Substitutions in a minibinder against a polymerase beta nucleotidyltransferase domain

The target was a polymerase beta nucleotidyltransferase domain-containing protein.

Target sequence: MEEIFLTKERIKILKAIIFKESAVSVNAIANHLEISKGLVSKYLNILTKRGIAKIVNGKFTITNSAFVKGIKILLNLDSIKTSIFKKYAFVKSAGLYGSCARGGNNEESDVDLWVRVSGVTEDKMASLSSMLSKKIKSVKVLFLTDEKIEKLKKEDALFYYSLAFGSIIIYGDKQDVQL

Starting binder sequence: GEEFEELLEEFRKLRPKMNSNNKILKKFLDKFEKAMEEFKDNNDPDPIEEVFQEFATKEFLIKLIKSGDEEELLEVIAFMQKVREFIIEFQKKQ

Modelled complex:
Amino acid sequence: MEEIFLTKERIKILKAIIFKESAVSVNAIANHLEISKGLVSKYLNILTKRGIAKIVNGKFTITNSAFVKGIKILLNLDSIKTSIFKKYAFVKSAGLYGSCARGGNNEESDVDLWVRVSGVTEDKMASLSSMLSKKIKSVKVLFLTDEKIEKLKKEDALFYYSLAFGSIIIYGDKQDVQL
Amino acid sequence: GEEFEELLEEFRKLRPKMNSNNKILKKFLDKFEKAMEEFKDNNDPDPIEEVFQEFATKEFLIKLIKSGDEEELLEVIAFMQKVREFIIEFQKKQ
């Protein structure tokens, strides 16, 4: 974390590049973030020495390593503020799934959330979905009731297992997080 | 299978590289290895699912960040993803 996460400027540079699949230049990042070219260049070379980035034709690309996936996961978790769920008594638990939970996401990826609910009306779920969309770019919310979870187990076991084993739990008490 | 035994041996080689004084990390590593051994022996994924329900959580990962070396955290996350992907693929074939 020292070399990778030391300063707010370094975190800004990291966030600007790590989800990109295309090569980026020092100049493009420096101009976009309004950070000195020297600072950006120094940091991108640190990322390259650590195997997070590589240089191709004078530009930097992000590697597809397990280490990069771990960094993406931590950044994705940090970007999701879970205090919103406390305002909705019908929410039992929530989890991140899909590419964001695997650390395989890019700038165009959806943020896949499941939200386990109980005793709730459609208009209250729509209110929560609207609020999440305002706070999380490209979020897709899957509401799960106990009935829907049991149906998935029986009729779409592959998707059920992708949720059960592929999720990172972001909200809920221990008794409510097991799907 | 032989592929999962290789994964378990990879984990056993990873453990000595981790900070043994980090009690939160040690608790995870002990439970995870035991769950992996149970899967190796009987192909039952339930113990691994239970470990993930306790440790693949925002709460646990934040605690680990606060208590441990960030490089160790990234190695733990990466290995959890390897096992997670293996189990999902194994279940698709069943």
């Amino acid at each position: 974390m020292e070399e990778i996460f030391l300063t707010k400027e370094r975190i800004k540079i990291l966030k600007a590049i790590i989800f990109k699949e295309s090569a980026v230049s020092v100049n493009a990042i420096a101009n976009h973030l309004e950070i000195s070219k020297g600072l950006v260049s120094k940091y991108l070379n640190i990322l390259t020495k650590r195997g997070i980035a590589k240089i191709v034709n004078g530009k930097f690309t992000i590697t597809n390593s397990a280490f990069v996936k771990g960094i993406k996961i931590l950044l994705n978790l940090d970007s999701i503020k879970t205090s919103i769920f406390k305002k909705y008594a019908f929410v039992k638990s929530a989890g991140l799934y899909g590419s964001c939970a695997r650390g395989g996401n890019n700038e165009e990826s959806d943020v896949d959330l499941w939200v386990r609910v109980s005793g709730v009306t459609e208009d209250k779920m729509a209110s929560l979905s609207s609020m999440l969309s305002k706070k999380i770019k490209s979020v897709k919310v899957l509401f799960l009731t106990d009935e829907k979870i049991e149906k998935l187990k029986k009729e779409d076991a592959l998707f059920y297992y992708s949720l059960a084993f592929g999720s990172i739990i972001i909200y809920g008490d221990k008794q409510d997080v097991q799907l | 299978g032989e592929e999962f035994e290789e994964l378990l041996e990879e984990f056993r080689k990873l453990r000595p590289k981790m900070n043994s004084n980090n009690k939160i990390l040690k608790k995870f590593l002990d439970k995870f290895e035991k769950a992996m051994e149970e899967f190796k022996d009987n192909n039952d994924p339930d113990p691994i699912e239970e470990v993930f329900q306790e440790f693949a959580t925002k709460e646990f990962l934040i605690k680990l960040i606060k208590s441990g070396d960030e490089e160790e955290l990234l190695e733990v996350i990466a290995f959890m993803q390897k096992v997670r992907e293996f189990i999902i693929e194994f279940q698709k074939k069943q």

All structures and effects on binding described here were predicted by computation, and none was measured.

The first variant carried I87->M in the binder's fifth helix, where isoleucine lay against target F165. Predicted affinity rose sharply, and this became the working design. Methionine touched the same ring, while binder E70, E71 and I88 gained contacts with target I4, F67 and S162, respectively. A flexible, unbranched side chain may have let the helix settle better against the target.

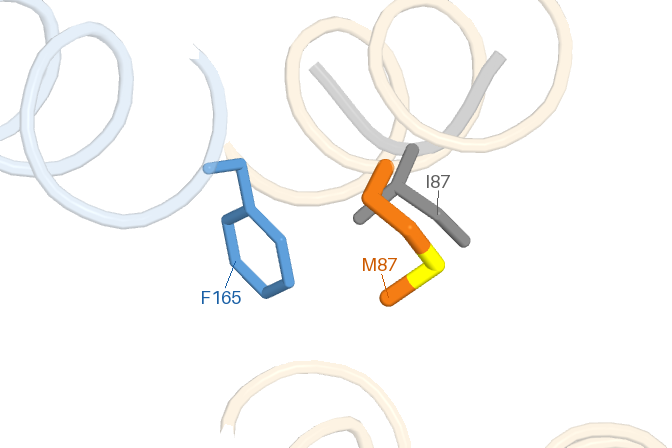
Binder I87->M beside target F165, with the old side chain gray, the new one orange and target residues blue. Throughout, dashed lines are the polar contacts of just the one model drawn; only those that persist from model to model count as bonds in the text.

Q81->L, on the same helix, replaced a glutamine that touched target I73. The substitution raised predicted affinity and was kept. Leucine retained that contact and also reached target K69 and R102. Although charged at their tips, lysine and arginine have long hydrocarbon stems, which together with I73 probably suited a nonpolar partner better than an amide.

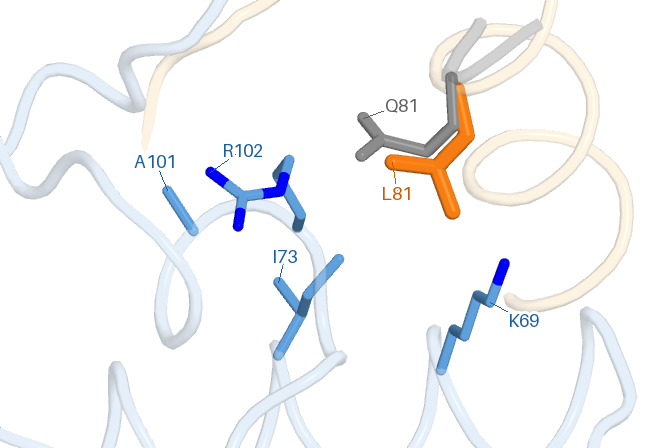
Binder Q81->L with target K69, I73, A101 and R102.

Farther along the helix, I88->M changed an isoleucine that had no consistent target contact in the working design. Predicted affinity rose, so M88 joined M87 and L81. The methionine met target Y161 and S162, and hydrogen bonds formed from binder E49 to target Y161 and from binder R84 to the backbone of target G166. The longer side chain probably bridged a gap that isoleucine could not reliably span.

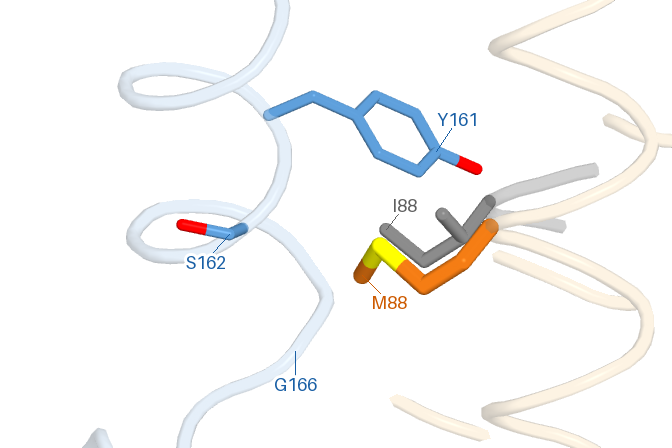
Binder I88->M with target Y161, S162 and G166.

A56->I altered a binder loop residue whose backbone was hydrogen-bonded to that of I169, in a target strand. Predicted affinity fell, and alanine stayed. Isoleucine touched target I168, but the backbone bond disappeared, as did the contacts of binder E49 with target Y161 and binder F52 with target F165. The branched side chain may have been too bulky for the two backbones to pair closely.

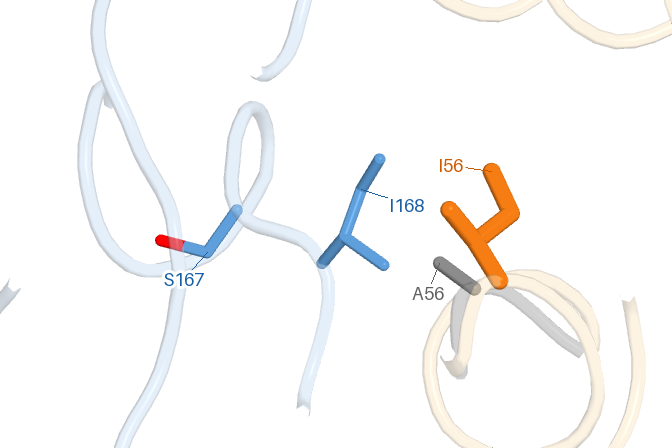
Binder A56->I beside target S167 and I168.

Near the start of the fifth helix, E70->A shortened a glutamate that lay along target residues M1 to F5 and hydrogen-bonded to the backbone of E3, I4 and F5. The result was a large fall in predicted affinity, and the variant was discarded. Alanine reached only target M1. A carboxylate can accept hydrogen bonds from successive backbone NH groups, so the glutamate had probably secured the target's N-terminal loop in a way that a methyl group could not.

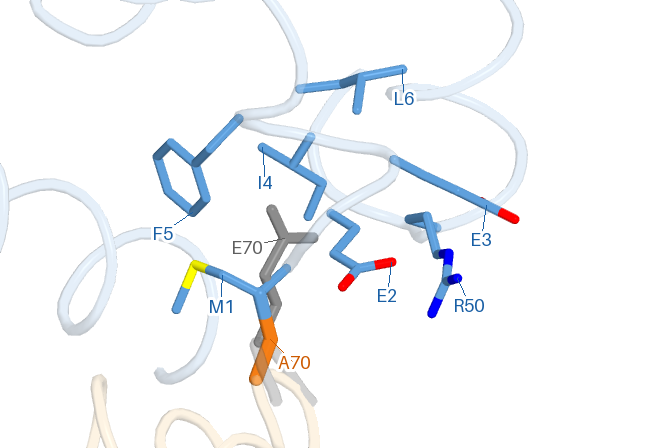
Binder E70->A with target M1 through L6 and R50.

R84->P replaced an arginine in the middle of that helix, which hydrogen-bonded to the backbone of target G166 and rested against the similarly charged target R102. Predicted affinity dropped, leaving the working design unchanged. Proline touched target F165, but the bond to G166 was gone, and binder M88 lost target S162. Proline also lacks the backbone NH needed for regular helical bonding, and these costs probably outweighed any relief from charge repulsion.

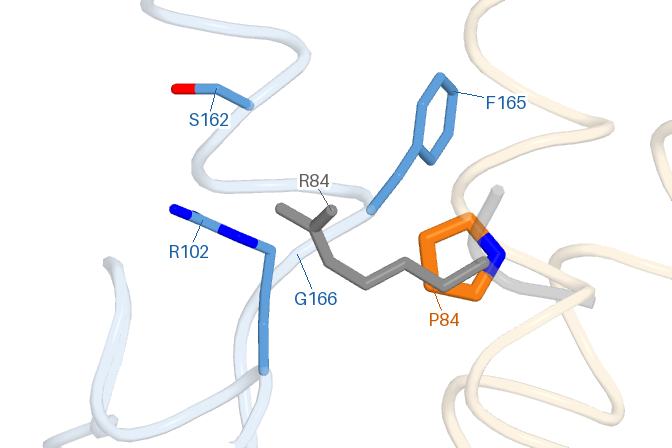
Binder R84->P among target R102, S162, F165 and G166.

Near the binder's C-terminus, K92->E reversed the charge of a residue touching target L158. Predicted affinity fell steeply, so lysine was retained. Glutamate still touched L158, and the local contacts did not explain the loss. Elsewhere, binder E49 and Q53 lost their hydrogen bonds to target Y161 and A164, which suggested that the charge reversal had shifted the wider fit.

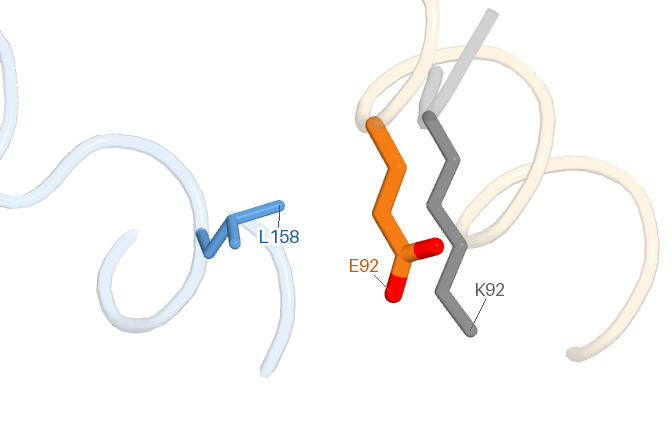
Binder K92->E next to target L158.

M87->Q revisited binder position 87, where methionine by then lay against target Y161. This lowered predicted affinity greatly and was not carried forward. Glutamine touched target F165 instead, while binder E49 lost target Y161 and binder M88 lost target S162. Glutamine is about as long as methionine but polar, whereas isoleucine is nonpolar but shorter and branched. This aromatic patch therefore seemed to favor flexible reach and nonpolar character together.

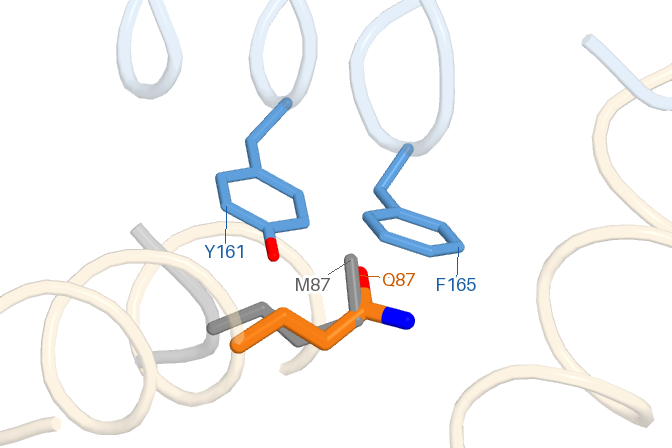
Binder M87->Q with target Y161 and F165.

At the neighboring position, M88->A trimmed the side chain that met target Y161 and S162. A large drop in predicted affinity followed, and methionine stayed. Alanine made no lasting contact with the target, and the bond from binder E49 to target Y161 was lost. Since both alanine and isoleucine fared worse than methionine here, length was the likely requirement.

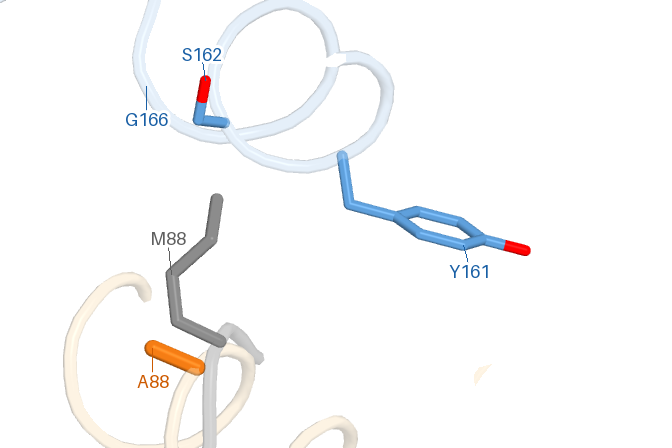
Binder M88->A with target Y161, S162 and G166.

In the fourth helix, I65->V removed one carbon from a side chain that only grazed target L74. Predicted affinity was essentially unchanged, and the working design kept isoleucine. Valine brushed L74 just as lightly, although the distant contact between binder K92 and target L158 lapsed. Position 65 probably contributed too little to the interface for such a conservative change to matter.

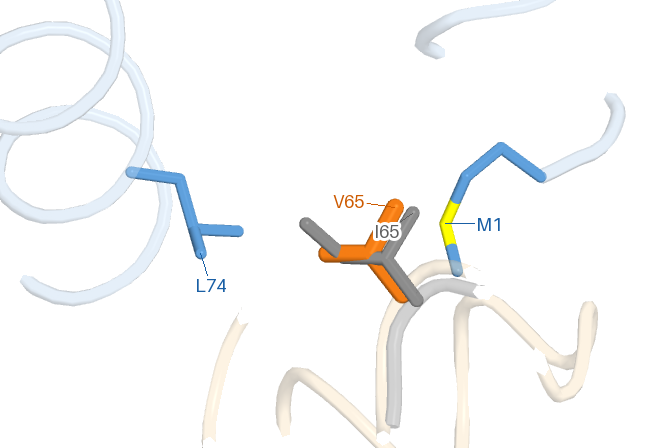
Binder I65->V with target M1 and L74.

E75->L put a nonpolar residue in place of a fifth-helix glutamate that leaned on target F67. Predicted affinity fell by a wide margin, and the substitution was dropped. Leucine found no stable partner on the target, while binder E70 lost target E2 and binder E49 lost target Y161. An aromatic neighbor did not guarantee a benefit from added hydrophobicity, perhaps because the forked leucine could not lie along the ring as glutamate had.

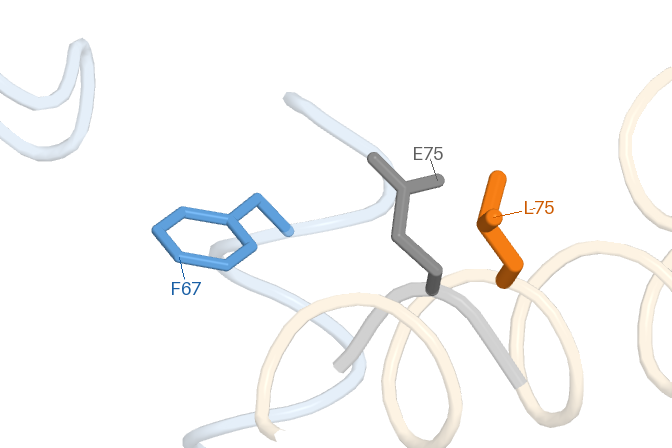
Binder E75->L with target F67.

Back in the loop before the fourth helix, T57->L replaced a threonine that sat against target I169. Predicted affinity dropped sharply, and threonine was retained. The variant could not be placed reliably on the target, so there were no new contacts to interpret. Binder A56 and K58, on either side, both made backbone hydrogen bonds to target I169 in the working design, and a larger residue between them may have disturbed that pairing.

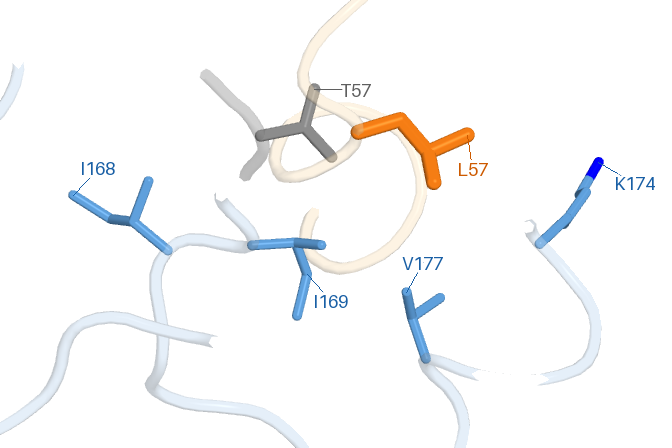
Binder T57->L, with the variant laid onto the earlier design's pose, beside target I168, I169, K174 and V177.

A78->G removed a fifth-helix methyl group that made only glancing contact with target A66. The fall in predicted affinity was large, so alanine remained. Glycine was in similarly faint contact with A66, but binder E49 and Q53 lost their hydrogen bonds to the target. Alanine favors a helix and glycine tends to loosen one, so the cost may have come from a less stable binding helix.

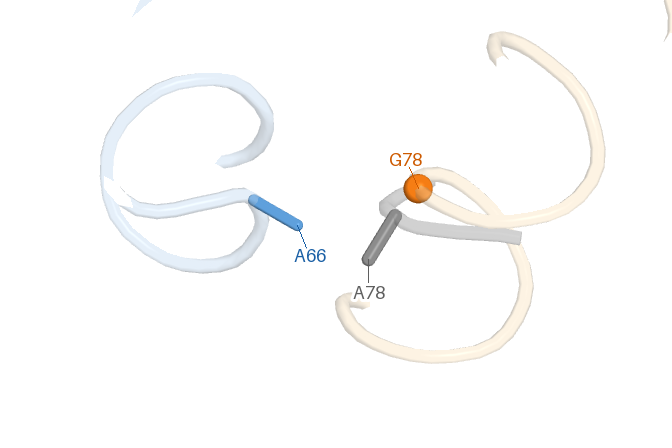
Binder A78->G next to target A66.

E70->W placed a large aromatic residue where glutamate contacted target M1 to F5 and bonded to that loop's backbone. Predicted affinity fell heavily, and the working design kept glutamate. Tryptophan touched target M1, F5 and L74 but made none of those hydrogen bonds. With both a small and a large replacement faring much worse, the likely need here was for glutamate's hydrogen bonding, which extra nonpolar surface did not replace.

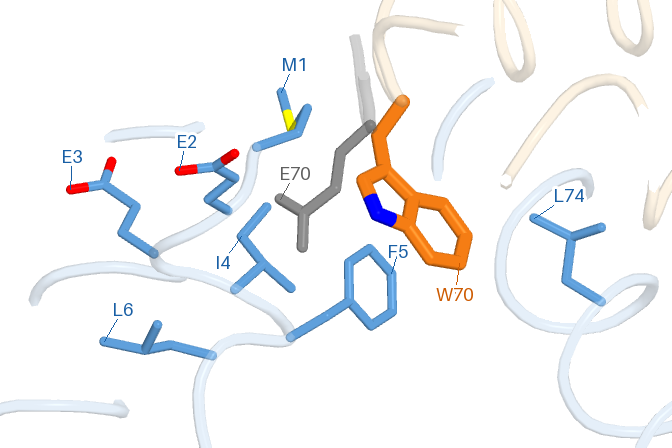
Binder E70->W with target M1 through L6 and L74.

D69->G changed the adjacent binder loop residue, an aspartate that just brushed target M1. Predicted affinity held about level, and the substitution was not adopted. Glycine had no persistent target contact. Binder L74 picked up target M1, while binder E70 lost M1, E2 and its bond to the E3 backbone. The aspartate thus seemed dispensable, and some rearrangement at the tip of the target's loop appeared tolerable.

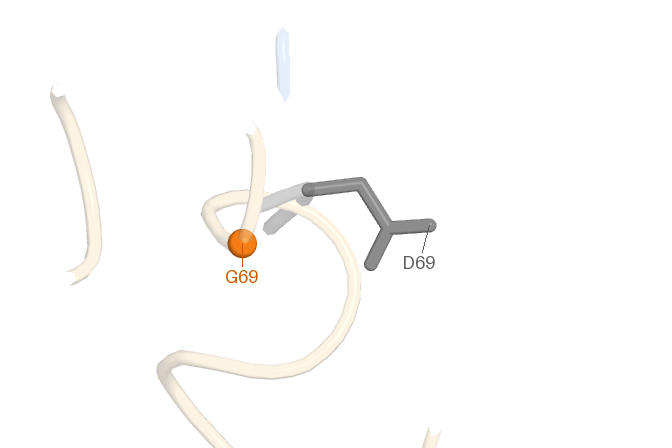
Binder D69->G, with the old binder laid onto the new pose and no target residue close enough to be drawn.

The best design overall was I87->M + Q81->L + I88->M, with a confidently modelled interface and a predicted affinity far above that of the start.

Final binder sequence: GEEFEELLEEFRKLRPKMNSNNKILKKFLDKFEKAMEEFKDNNDPDPIEEVFQEFATKEFLIKLIKSGDEEELLEVIAFMLKVREFMMEFQKKQ

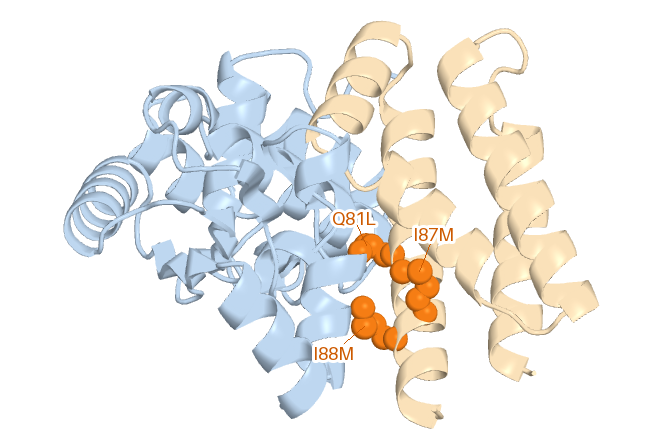
The whole final complex, with the target pale blue, the binder pale orange and the side chains that differ from the start as orange spheres.

The predictions favored a binder whose fifth helix offered long, flexible, nonpolar side chains at 87 and 88 to the region around target Y161, and leucine at 81 to target K69, I73 and R102. They also favored polar anchors to the target's backbone: binder E70 at the N-terminal loop, R84 at target G166, and the binder's 56 to 58 segment, with its small alanine and threonine, paired with target I169. The hydrogen bond from binder E49 to target Y161 repeatedly vanished when predicted affinity fell, though E49 itself was never varied.

Binder E75, A78 and K92 were best left alone, while positions 65 and 69 tolerated the smaller residues tried. The changes to avoid, according to the predictions, were proline or glycine within the binding helix, added bulk at 56 or 57, loss of the carboxylate at 70, leucine at 75, a negative charge at 92, a polar residue at 87 and a short one at 88.